Minibinder variants against a Sulfuricella DnaJ-class chaperone

The starting design, a 63-residue minibinder, lay with two helices against a DnaJ-class molecular chaperone with a C-terminal Zn finger domain, from Sulfuricella. All structures and binding effects here are computed predictions and may be mistaken.

Target, possibly a single domain: MNIILAETLLAILRAHPDGLTEHDLIRKLAHDDPAFGPDAYTNELSLFQCHFILFHHLYRLRDMLWNERQGDLAIHCLKIVLHPCPDGTDLLPTTPDPLLAYYLDLTHLEKTGKQEVLEMLDAFWLRFVRNDRRAEALAELGLADPVDYPEIKRRYRELAMEHHPDRGGEMEKLQAINAAMGLLEPLLGR

Starting binder: MRRRRRSRSRRREIEELLDIRGEVHEAIEEISSSKPGDDDTEELMILLPFVLSIIDFQLDELR

This is the structural model for those sequences.
């Protein structure tokens, strides 16, 4: 445990008894720790490393605070909050938590390079955000998976030319094609 | 280092990121309220907070 980082985290959490988001917490840490400063957000890899290091220390801090009867740290990316320990209650072992095992294991930080981070983000797009919308957007362009972005882009250009108002195309069709393309473009400027 | 975009294009990018942020936020809440024990749920519980962090820092740069 980095003792200086742990003391900084604890001071911030005590100053915000209603809790903080991960984003708020990182911004406050940046004042005292250059590992969380602006250079850490220059790319997806450094941001992942920053994220991982923060949660690694949060989970270690949680265990320490609980065992020392100093607090009950609730860790969630939307809200990280330090609660008081209940009075008069014997300490209980922490329950198993898959996120605990992941963030305590520093080999995940070592194993996760730029390529792995980009693959995680692609999995987000394919699995979580774009399942239903992707199929509809591809169908608007007359496409279906499997298809890569260069082919999507070529098809879009063909349709935009075909349905251009100068060639008598309908504006509603052109608008639908443009909306579909907007959904199919990569997120975060990749 | 990034150049500022034109005001109109920047506003659209911010609106798109906020929409995606809302979807990620709802997904995190949904997964947090469901029963764990599914490999896909555990992967999402790692992935979604990281994606949210990316979105929030991108919003900081655009605003």
């Amino acid at each position: 445990m980095n003792i200086i980082l742990a003391e900084t985290l604890l001071a911030i959490l005590r100053a915000h008894p209603d809790g903080l988001t991960e984003h708020d917490l990182i911004r406050k840490l940046a004042h005292d720790d250059p590992a969380f400063g602006p250079d850490a957000y220059t790319n997806e890899l450094s941001l992942f490393q920053c994220h991982f290091i923060l949660f690694h220390h949060l989970y270690r801090l949680r265990d320490m605070l609980w065992n020392e009867r100093q607090g009950d740290l609730a860790i969630h990316c939307l809200k990280i909050v330090l609660h008081p320990c209940p009075d008069g209650t014997d300490l209980l072992p922490t329950t198993p938590d898959p996120l605990l095992a992941y963030y305590l294991d520093l080999t995940h930080l070592e194993k996760t390079g730029k390529q792995e981070v980009l693959e995680m983000l692609d999995a987000f797009w394919l699995r979580f955000v774009r399942n239903d919308r992707r199929a509809e957007a591809l169908a608007e362009l007359g496409l279906a998976d499997p298809v890569d972005y260069p082919e999507i882009k070529r098809r879009y250009r063909e349709l935009a030319m075909e349905h251009h108002p100068d060639r008598g195309g309908e504006m509603e069709k052109l608008q639908a094609i443009n909306a579909a393309m907007g959904l199919l473009e990569p997120l975060l400027g990749r | 280092m990034r150049r500022r975009r034109r005001s109109r294009s920047r506003r659209r990018e911010i609106e798109e990121l906020l929409d995606i942020r809302g979807e990620v936020h709802e997904a995190i809440e949904e997964i947090s309220s469901s029963k764990p024990g599914d490999d896909d749920t555990e992967e999402l519980m790692i992935l979604l907070p990281f994606v949210l962090s990316i979105i929030d820092f991108q919003l900081d740069e655009l605003r």

Helix 1 of the binder rested against target C77, L78, F124 and F128. Helix 2 ran from target P98 and L99, past a hydrophobic patch that held binder F50, to target H23, I26 and Y41 around binder F57.

1. The V24→M, E29→L variant showed no predicted gain or loss. Methionine kept valine's contact with target F124 and also reached F128, while position 29 lost its hold on target L78. Binder I46 gained a backbone hydrogen bond to target Y103. Gains and losses may have cancelled, and the start remained the working design.

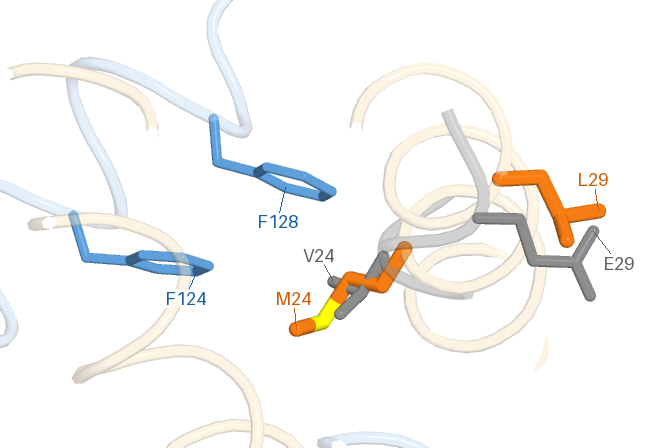
V24→M and E29→L with target F124 and F128, old side chains in gray, new in orange and target residues in blue. Here and below, any dashes link polar atoms that lie close in one sampled model; a bond that most other predictions lack is treated as absent in the text.

2. The predicted effect of E23→R with E42→K was neither stronger nor weaker binding. Binder E23 had only grazed target F128 and R133, whereas arginine formed a salt bridge with target D132 and a hydrogen bond to the F128 backbone. Position 42 touched target P98 with either charge. The new polar bonds perhaps only repaid the cost of displacing water. Neither mutation was kept.

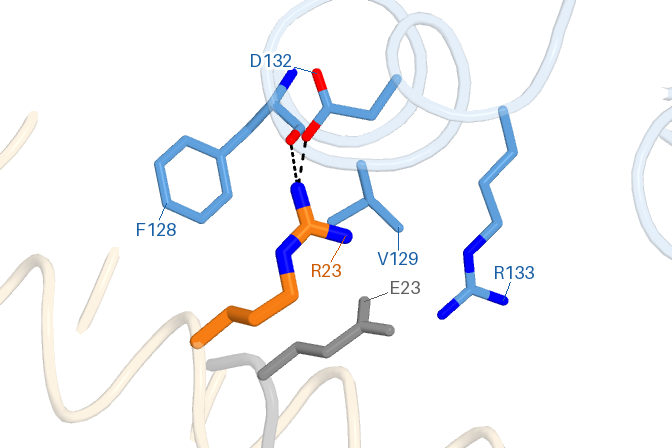
E23→R with target F128, V129, D132 and R133.

3. The binder with E42→I and Q58→H was a predicted hit comparable to the working design. Isoleucine met target P98 as glutamate had, histidine gave up a faint contact with target L188, and binder S32 lost its hydrogen bond to target H76. The pair was not kept.

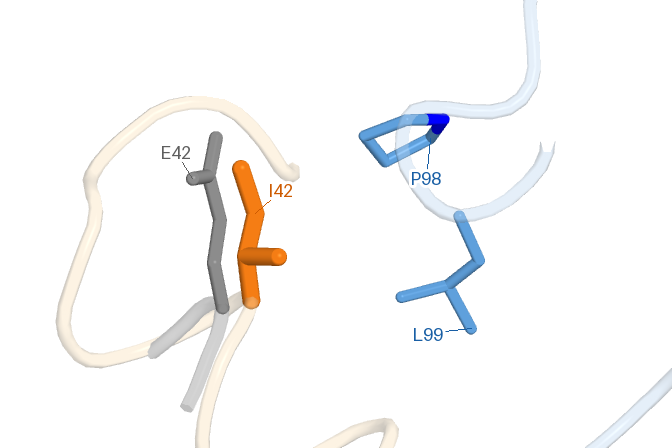
E42→I with target P98 and L99.

4. I54→E with F57→M was predicted to make the binder bind worse. Binder I54 had touched target L47, L121 and L188; glutamate retained only L47 and put a negative charge near target E44. Methionine held target Y41 and L47 but lost H23 and I26. Charge repulsion and thinner packing were both plausible causes, and the pair was dropped.

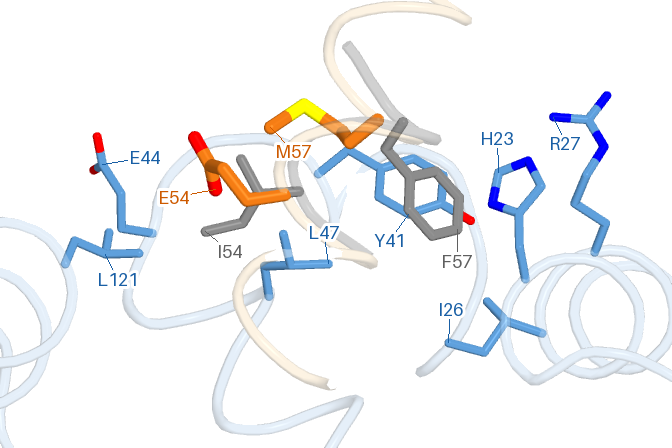
I54→E and F57→M with target H23, I26, Y41, E44, L47 and L121.

5. The I20→V, I28→Q variant was a drop, predicted to bind worse. Position 20 went from brushing target F124, W125 and L187 to resting against W125 and V129. Glutamine kept isoleucine's partners, target C77 and L78, but its polar amide may have suited them poorly. Binder S32 also lost its hydrogen bond to target H76, and binder L48 left target F128.

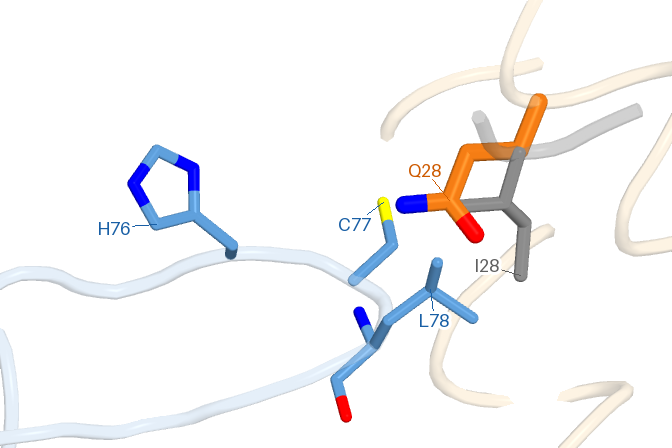
I28→Q with target H76, C77 and L78.

6. The predicted effect of L47→D with F57→M was weaker binding. Binder L47 had lain against target M120 and F124; aspartate lost F124 and left a charge beside nonpolar M120, probably a costly place to shed water. Methionine again missed target I26. Both variants carrying F57→M had fared worse, but neither tested it alone. The pair was discarded.

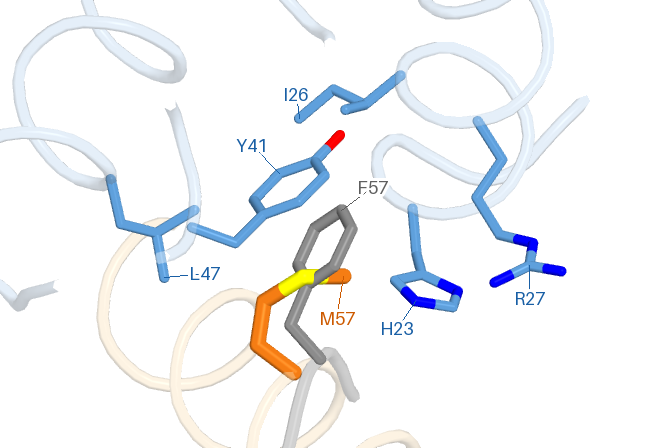
F57→M with target H23, I26, R27, Y41 and L47.

7. The binder with E29→A and D56→L was a far weaker predicted hit than the working design. Binder E29 had touched target L78, and binder D56 target H23. The variant could not be placed reliably, so there were no new contacts to explain the loss. Since E29→L had been tolerated, suspicion leaned toward removing the polar group beside target H23. Both mutations were dropped.

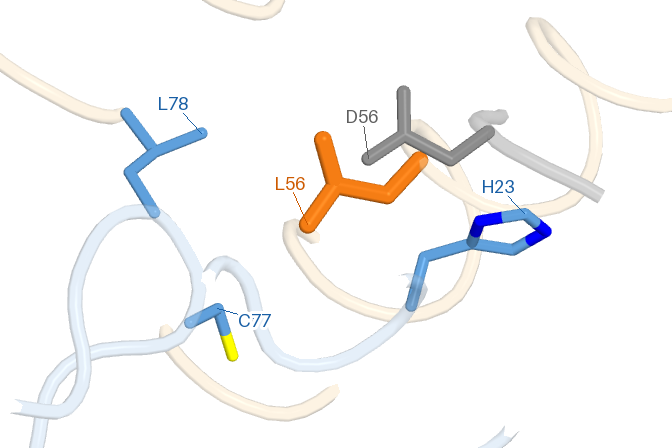
D56→L with target H23, C77 and L78.

8. E42→F with F57→Y was predicted to make the binder bind no differently. Phenylalanine at 42 extended the contact with target P98 to L99 and Y102. Tyrosine's hydroxyl allowed a hydrogen bond to the target Y41 backbone, but the ring lost target H23 and I26, and binder I54 lost target L47. This looked like an even trade, and it was not kept.

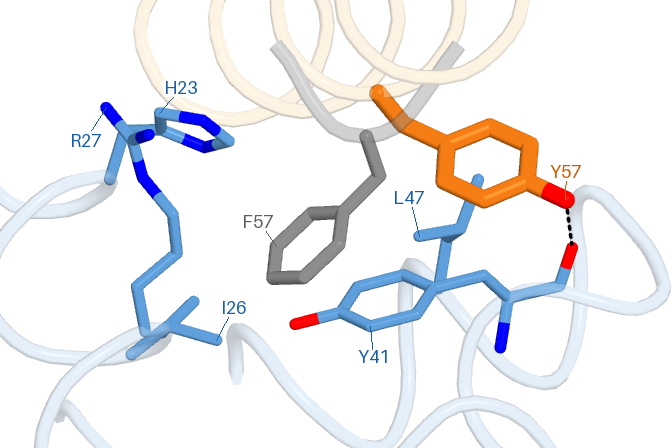
F57→Y with target H23, I26, R27, Y41 and L47.

9. The G37→F, S53→N variant was a keeper, predicted to bind better. Binder G37, in a loop, had made no lasting contact, whereas phenylalanine lay against target P98, a favorable pairing of rings. In helix 2, serine had only skimmed target E22, I26 and L47; asparagine settled against E22, offering an amide to an acidic partner. Either could have helped, and both entered the working design.

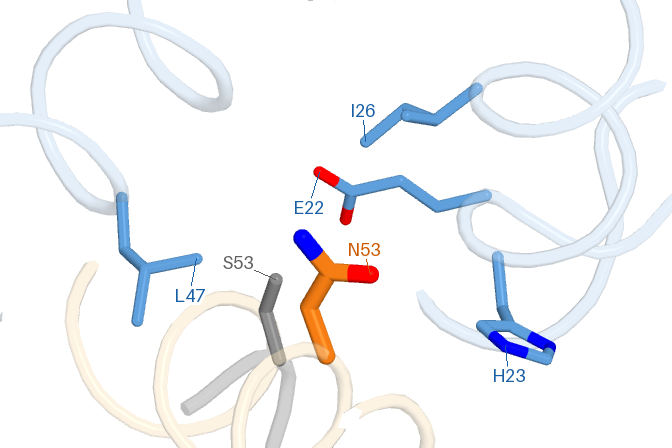
S53→N with target E22, H23, I26 and L47.

10. The expected effect of M1→Q with I54→L was no change in binding. Position 1 had no persistent target contact either way. Leucine kept target L47 and L121 and exchanged L188 for E44, suggesting that a similar hydrophobic side chain could serve at 54. The working design stayed as it was.

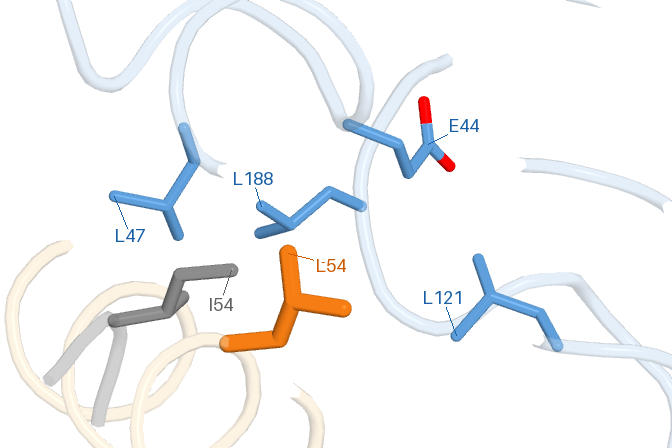
I54→L with target E44, L47, L121 and L188.

11. The binder with E23→F and L48→Y was a stronger predicted hit than the working design. Where glutamate had grazed target F128, phenylalanine engaged target F124, R127, F128 and N131. Tyrosine at 48 kept F124 but lost F128. Binder I20 gained target F128 and binder D60 formed a salt bridge with target R27, while binder A27 left F128 and binder E43 lost a salt bridge with target R127. Fuller cover of the aromatic patch probably outweighed the losses. Both mutations were carried forward.

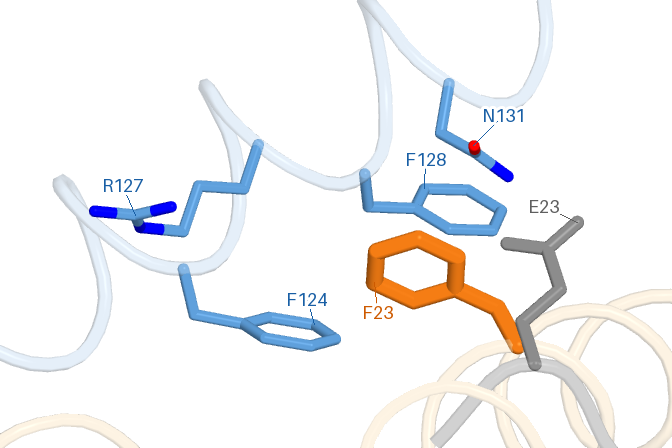
E23→F with target F124, R127, F128 and N131.

12. I46→L with Y48→L was predicted to make the binder bind worse. Position 46 kept target L99, Y102 and Y103. Restoring leucine at 48 moved its contact from target F124 to F128; binder I20 lost both those rings, and binder F23 lost target N131. Tyrosine may have been supporting helix 1's placement, though a cost from I46→L could not be excluded. The pair was dropped.

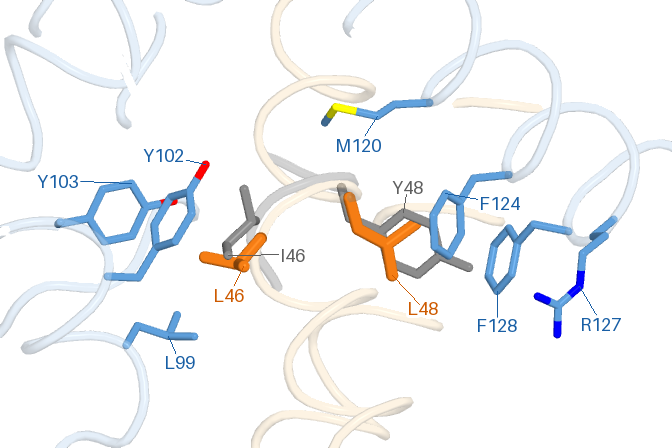
I46→L and Y48→L with target L99, Y102, Y103, F124 and F128.

13. The S32→T, E42→I variant was a keeper, with better predicted binding. Threonine gave up serine's hydrogen bond to target H76 and only brushed C77. Isoleucine, like glutamate, met target P98. A nonpolar side chain may have suited that proline better with binder F37 now there too, but E42→I had brought no gain alongside Q58→H, and the contacts did not explain the improvement. Both joined the working design.

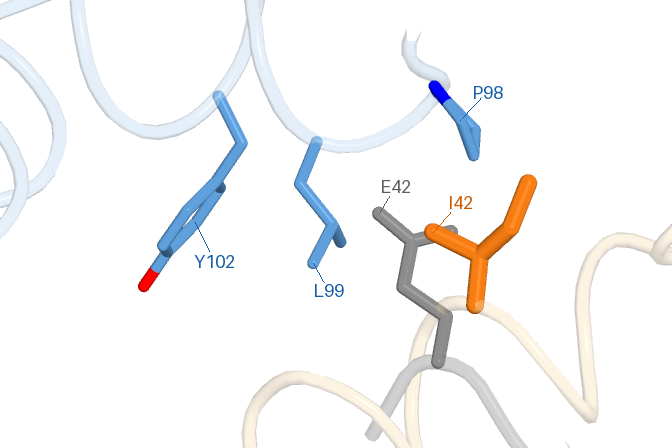
E42→I with target P98, L99 and Y102.

14. The predicted effect of D19→E with Y48→R was far weaker binding. The binder shifted on the target: position 19 moved from the fringe of target F128 to A179, and position 48 from target F124 to C77. Binder I20 lost target F124 and F128, and binder F23 lost F124. A charge at 48 may have disrupted the aromatic cluster, although D19→E could have contributed. Neither was kept.

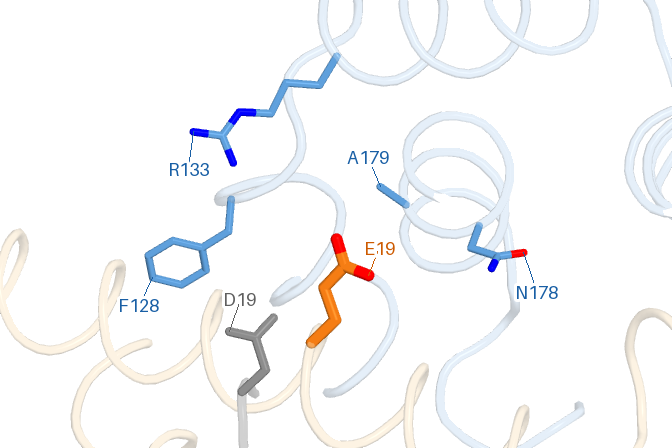
D19→E with target F128, R133, N178 and A179.

15. The binder with I20→A and D56→N was a predicted hit on a par with the working design. Alanine still touched target F124, W125 and F128, and binder D19 gained F128. Asparagine stayed against target H23. Apparently neither bulk at 20 nor charge at 56 was essential. The pair was not adopted.

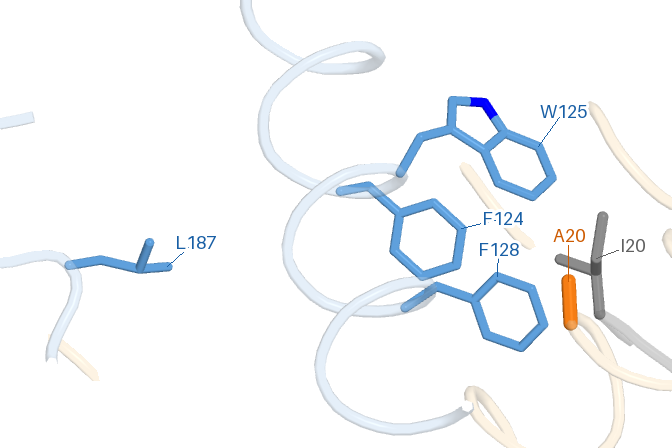
I20→A with target F124, W125, F128 and L187.

The best design was variant 13, carrying E23→F, S32→T, G37→F, E42→I, L48→Y and S53→N. It was predicted to bind far better than the start, with a confidently modelled interface.

Final binder: MRRRRRSRSRRREIEELLDIRGFVHEAIEEITSSKPFDDDTIELMILYPFVLNIIDFQLDELR

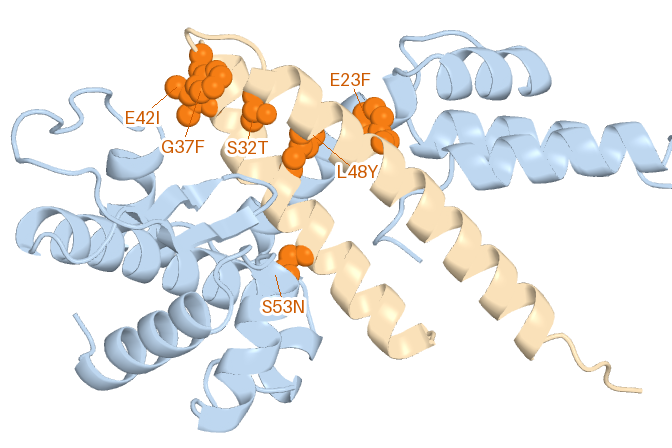
The final complex, with the target pale blue, the binder pale orange and side chains changed from the start as orange spheres.

For this target, the predictions favored broad hydrophobic cover with polar edges, though paired mutations left individual credit uncertain. The target's F124 and F128 patch suited aromatics at binder 23 and 48, supported by nonpolar residues at 20, 24, 47 and 51. Binder F50, never varied, sat among target L47, F48, H51, V117 and L121, with isoleucine or leucine at 54 alongside. Target P98, L99 and Y102 were covered by binder F37, I42, M45 and I46, and target C77 and L78 by binder I28. Around target H23 and Y41, the predictions favored an aromatic at binder 57 and polar neighbors: N53 bonding to target E22, aspartate or asparagine at 56, and D60 pairing with target R27. The changes to avoid most clearly, each seen only in a pair, were charges at binder 47, 48 or 54, glutamine at 28, leucine at 56 and methionine at 57.